# Mutating a nanobody against a response regulator receiver protein

The starting design is a 120-residue nanobody (VHH) with no reliably predicted way of sitting on its target, a response regulator receiver protein from Methanomicrobiaceae. All structures and outcomes here are computed, not measured.

Target sequence: MHDKKILVVEDDAIISELIMWRLKDLGYANCKFVSSGEAAVEEARMMSPDLILMDVTLDGDLDGIDAIKEIKKFMPGVPFVYLSSHMENDIIERALETKPSGYIAKPFEDFELRMGIEIALMK

Starting nanobody: EVQLVESGGGLVQPGGSLTLSCAASGSKYKPYFMAWYRQAPGKKRELVAGILDDGSTHYMDSVKGRFTISRDNAKNSVYLQMNSLRAEDTAVYYCAALARPSDSGYDNYWGQGTLVTVSS

Numbering runs sequentially along each chain and follows no antibody scheme. Every mutation is in the binder, and each variant is built on the running best and compared with it.

## 1. Y32R

Binder Tyr32 in CDR1 becomes a positively charged arginine. Without a dependable pose, the tyrosine has no contacts to assign. What Y32R is predicted to do to binding is weaken it. The variant cannot be placed reliably either, so contacts offer no explanation. The starting design remains the running best.

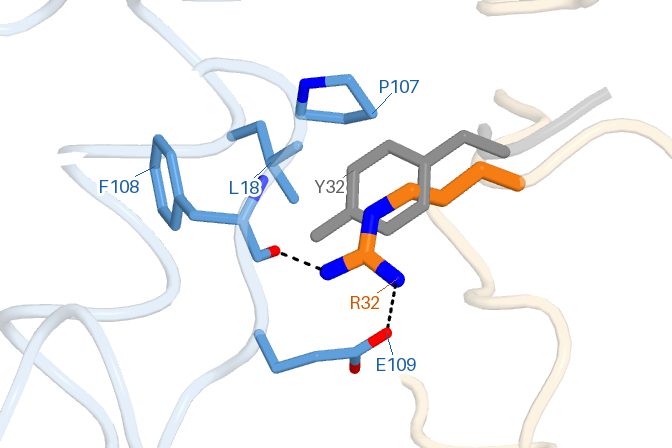
Y32R near target Leu18, Pro107, Phe108 and Glu109, with the old side chain gray, the new one orange and target residues blue. Only one of the repeated predictions is pictured each time, with dashes for its possible hydrogen bonds; the discussion ignores those that don't recur across predictions.

## 2. Y106W

Binder Tyr106 in CDR3, whose partners are likewise unknown, becomes a larger tryptophan. This variant classifies as about neutral for predicted affinity. The bigger ring alone does not settle the pose, and the mutation is not kept.

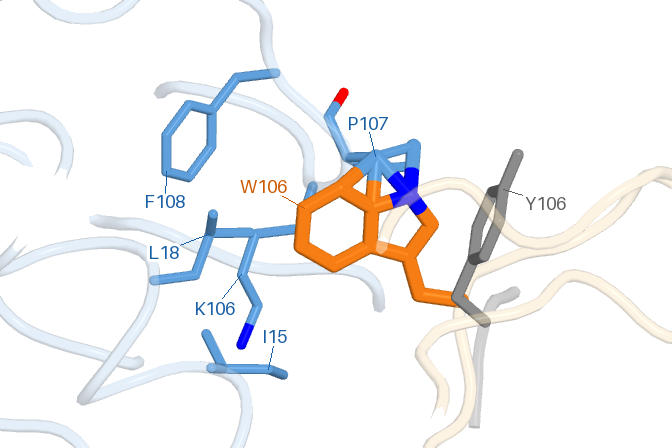
Y106W with target Ile15, Leu18, Lys106, Pro107 and Phe108.

## 3. Y32L

Binder Tyr32, still without assignable contacts, becomes leucine. The predicted consequence of Y32L is weakened binding. The pose remains uncertain. Since both a charged and an aliphatic replacement fare worse, the tyrosine's ring or hydroxyl may matter, and it stays.

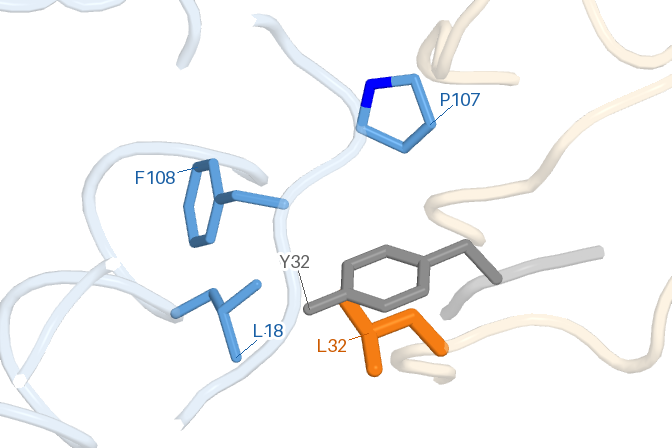
Y32L with target Leu18, Pro107 and Phe108.

## 4. N108S

Binder Asn108 in CDR3, also without known partners, shrinks to serine. What N108S does, basically, is boost predicted binding.

The nanobody now adopts a credible pose, in which Ser108 hydrogen-bonds to target Asp12 and rests against target Ile14. A short hydroxyl side chain can probably reach the carboxylate in a space too tight for asparagine's amide. This variant becomes the running best.

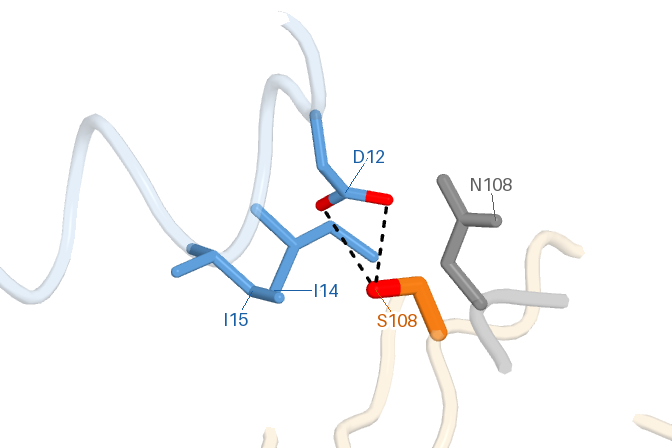
N108S with target Asp12, Ile14 and Ile15.

## 5. R100I

Binder Arg100 in CDR3, which has no consistent contact with the target, becomes isoleucine. What R100I does to modelled binding is strengthen it.

Ile100 lies against target Pro107, whose nonpolar ring plausibly suits a branched hydrocarbon better than a long, charged side chain. Binder Tyr106 also gains contact with target Ile15 and Lys106, while binder Tyr32 loses a hydrogen bond to the backbone of target Phe108. The added packing seems to outweigh that loss, and R100I is carried forward.

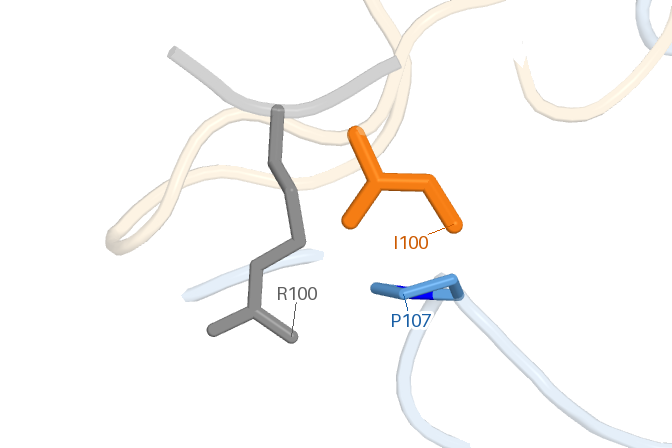
R100I beside target Pro107.

## 6. I51F, I100L, Y106Q and S108Y

Binder Ile51 in CDR2, which has no regular target partner, becomes phenylalanine. In CDR3, Ile100, which touches target Pro107, becomes leucine. Binder Tyr106, which contacts target Ile15, Lys106 and Pro107 and hydrogen-bonds to the backbone of target Phe108, becomes glutamine. Binder Ser108, the partner of target Asp12 and Ile14, becomes tyrosine.

The prediction classes this variant as strongly affinity-reducing. It no longer has a trustworthy pose. Removing an aromatic ring at binder position 106 and crowding position 108 are both plausible causes, but this variant cannot separate the four mutations. None is kept.

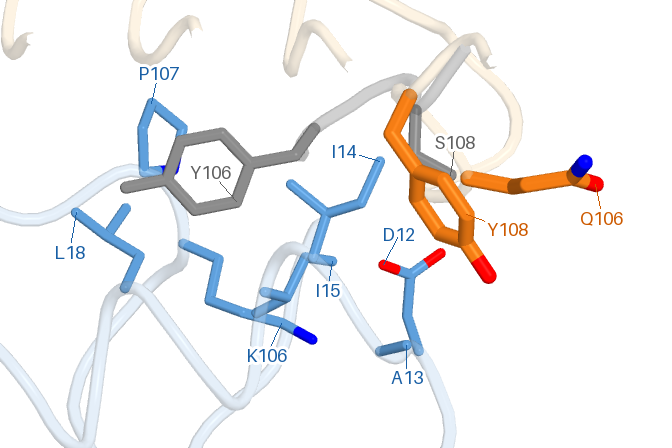
Y106Q and S108Y, laid onto the earlier design's pose, with target Asp12, Ile14, Ile15, Leu18, Lys106 and Pro107.

## 7. H58N

Binder His58 in CDR2, which leans on target Trp21, becomes asparagine. The computed consequence of H58N is strengthened binding. Asn58 touches the same tryptophan, so the contacts do not explain the gain, though the smaller amide may fit more easily beside the indole. H58N joins the running best.

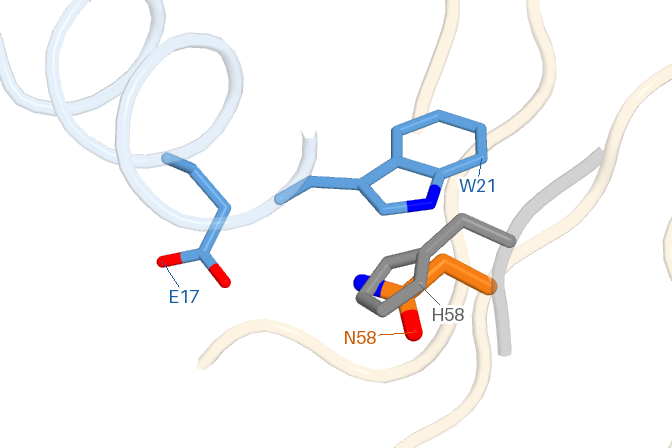
H58N with target Glu17 and Trp21.

## 8. S104D, G105E, Y106W and D107E

Four neighbouring CDR3 residues change together. Beforehand, binder Ser104 only grazes target Ser85, His86, Lys106 and Pro107, and binder Gly105 shares a backbone-to-backbone hydrogen bond with target Lys106. Binder Tyr106 contacts target Ile15, Leu18, Lys106 and Pro107 and hydrogen-bonds to the backbone of target Phe108. Binder Asp107 has no lasting contact. What this set does, basically, is boost expected binding.

In the binder, Asp104 brushes target Lys106 and Pro107, Glu105 trades the backbone bond for packing against target Ser85, and Glu107 stays unengaged. Trp106 loses the tyrosine's hydrogen bond but keeps its packing partners and adds target Phe108 to them. Binder Phe33 gains target Leu18, while binder Leu98 loses target Ile14 and Leu18.

The broad indole may cover this largely nonpolar patch better, although no single mutation can take the credit here. All four are carried forward.

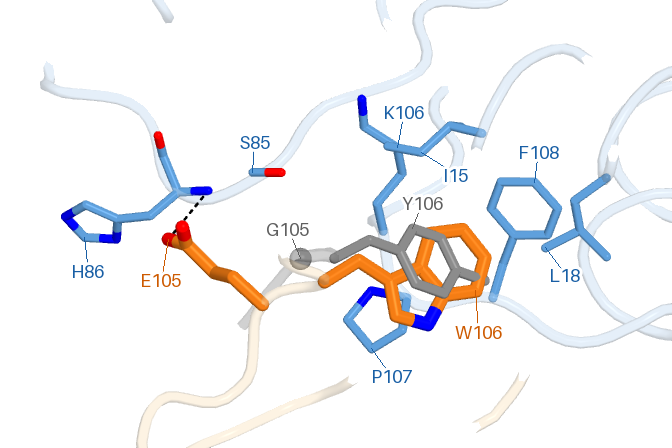
Y106W and G105E with target Ile15, Leu18, Ser85, His86, Lys106, Pro107 and Phe108.

## 9. F33Y, S56R, A99E and D104G

Binder Phe33 in CDR1 sits against target Ile14, Leu18 and Trp21, and binder Ser56 in CDR2 touches that same Trp21. In CDR3, Ala99 has no stable contact and Asp104 skims target Lys106 and Pro107. What these four mutations do to predicted binding is leave it about as is.

Binder Tyr33 and Gly104 keep their predecessors' contacts, and Glu99 finds none. Binder Arg56 stays on target Trp21 and forms a salt bridge with target Asp110, but also approaches the like charge of target Arg22. Binder Tyr32 gains a hydrogen bond to target Glu109, and binder Leu47 loses contact with target Glu17. Gains and costs may cancel, and the running best is unchanged.

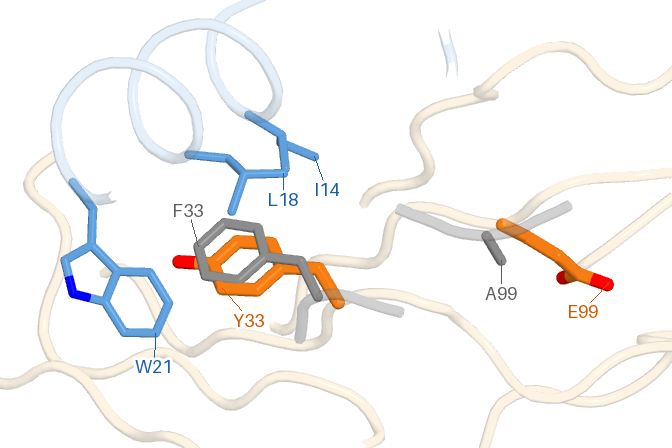
F33Y and A99E with target Ile14, Leu18 and Trp21.

## 10. F33Y

Binder Phe33, lying on target Ile14, Leu18 and Trp21, now becomes tyrosine on its own. The computed classification for F33Y is roughly affinity-neutral. Tyr33 has the same partners, which suggests that the ring does the work and the hydroxyl is merely tolerated. Phe33 stays.

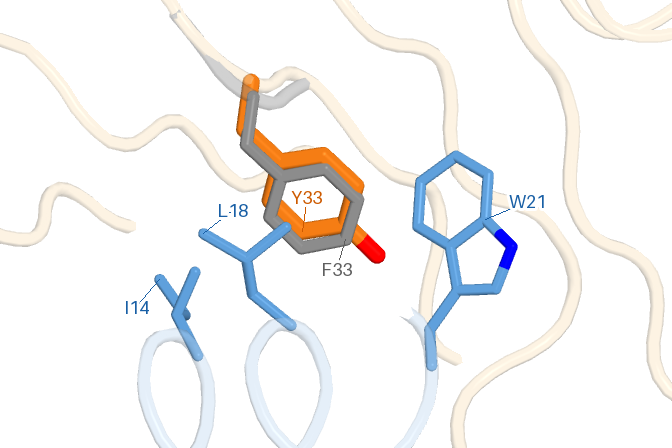
F33Y with target Ile14, Leu18 and Trp21.

## 11. W106F

Binder Trp106, which spans target Ile15, Leu18, Lys106, Pro107 and Phe108, becomes phenylalanine. The predicted consequence of W106F is greatly weakened binding.

The smaller ring keeps target Ile15, Leu18 and Pro107 but no longer reaches Lys106 or Phe108, so poorer coverage of the target's loop is the likely cause. Elsewhere, binder Lys64 comes near the similarly charged target Lys24, and binder Leu98 regains target Ile14. Trp106 stays.

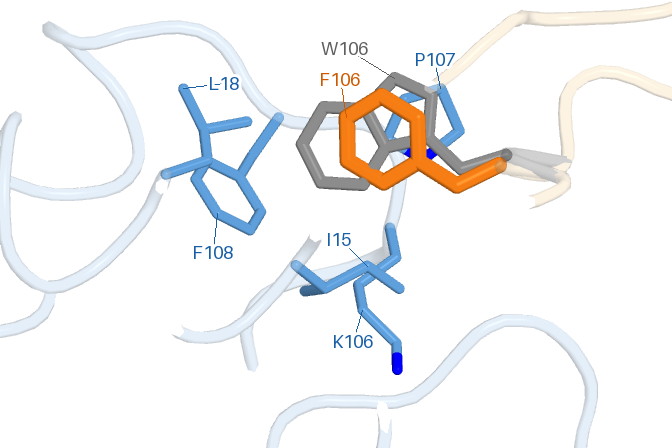
W106F with target Ile15, Leu18, Lys106, Pro107 and Phe108.

## 12. D103S

Binder Asp103 in CDR3, which makes no persistent target contact, becomes serine. What D103S does, basically, is leave modelled binding as it was. Ser103 is equally unengaged. Binder Glu105 picks up a hydrogen bond and packing with target His86, without evident benefit. The mutation is not kept.

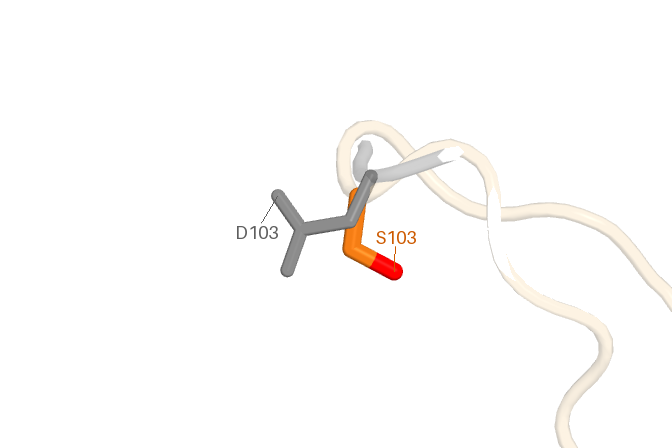
D103S, with no target residue near enough to draw.

## 13. S102R

Binder Ser102, another CDR3 residue with no regular partner, becomes arginine. What S102R is expected to do to binding is leave it much as is. Arg102 finds no partner either, which is probably why the added bulk and charge matter little. The running best keeps serine.

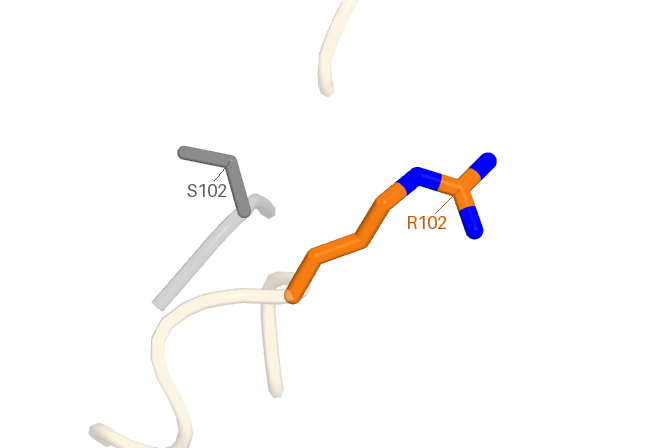
S102R, with no target residue close enough to show.

## 14. S108Y

Binder Ser108, which hydrogen-bonds to target Asp12 and touches Ile14, becomes tyrosine with no accompanying mutations. In the prediction, S108Y classifies as strongly affinity-reducing.

The nanobody can no longer be placed with confidence. Tyrosine has a hydroxyl too, so size is the likely problem, consistent with the uncertain pose when asparagine sits here. This mutation could be enough to account for variant 6, though its companions there may also do harm. Ser108 stays.

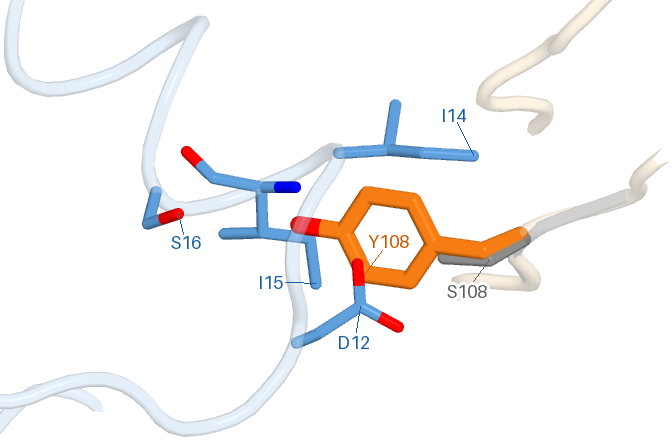
S108Y, laid onto the earlier design's pose, with target Asp12, Ile14, Ile15 and Ser16.

## 15. W106Y

Binder Trp106, in contact with target Ile15, Leu18, Lys106, Pro107 and Phe108, reverts to tyrosine. The modelled consequence of W106Y is weakened binding.

Tyr106 touches the same residues and restores the hydrogen bond to the backbone of target Phe108. Binder Leu98 regains target Ile14, but binder Phe33 loses target Leu18 and binder Leu52 loses target Arg22.

Tryptophan's larger surface seems worth more than the hydrogen bond, while tyrosine's hydroxyl may explain why it costs less than phenylalanine. The same exchange makes little difference in variant 2, perhaps because the advantage needs a settled pose. Trp106 is retained.

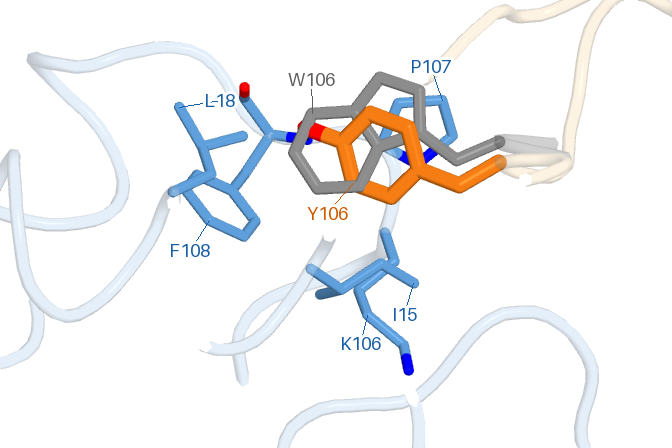
W106Y with target Ile15, Leu18, Lys106, Pro107 and Phe108.

## The overall best and what the target wants

Variant 8 is the overall best, carrying H58N, R100I, S104D, G105E, Y106W, D107E and N108S. Its predicted binding is far better than the starting design's, though the modelled interface is only moderately confident.

Final nanobody: EVQLVESGGGLVQPGGSLTLSCAASGSKYKPYFMAWYRQAPGKKRELVAGILDDGSTNYMDSVKGRFTISRDNAKNSVYLQMNSLRAEDTAVYYCAALAIPSDDEWESYWGQGTLVTVSS

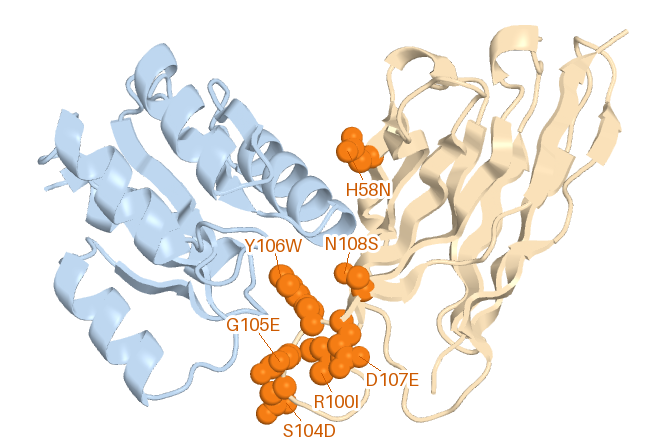
The final complex, with the target pale blue, the binder pale orange and side chains that differ from the start as orange spheres.

The predictions favor a binder that covers the nonpolar surface formed by the target's helical Ile14, Ile15, Leu18 and Trp21 and its Lys106 to Phe108 loop. In CDR3, that means tryptophan at 106 to bridge helix and loop, a small serine at 108 to hydrogen-bond with target Asp12, and isoleucine rather than arginine at 100 against target Pro107.

Along the helix, they favor keeping binder Tyr32, accept phenylalanine or tyrosine at 33, and prefer asparagine to histidine at 58. Binder Leu52 and Ser56 help surround target Trp21, while framework Tyr37 and Leu47 meet target Glu17 and framework Trp110 meets target Ile14.

Binder positions 102 and 103 tolerate the changes tried, and extra polar contacts do not reliably improve predicted binding. The changes to avoid are bulk at binder position 108, a smaller ring at 106, and arginine or leucine at 32.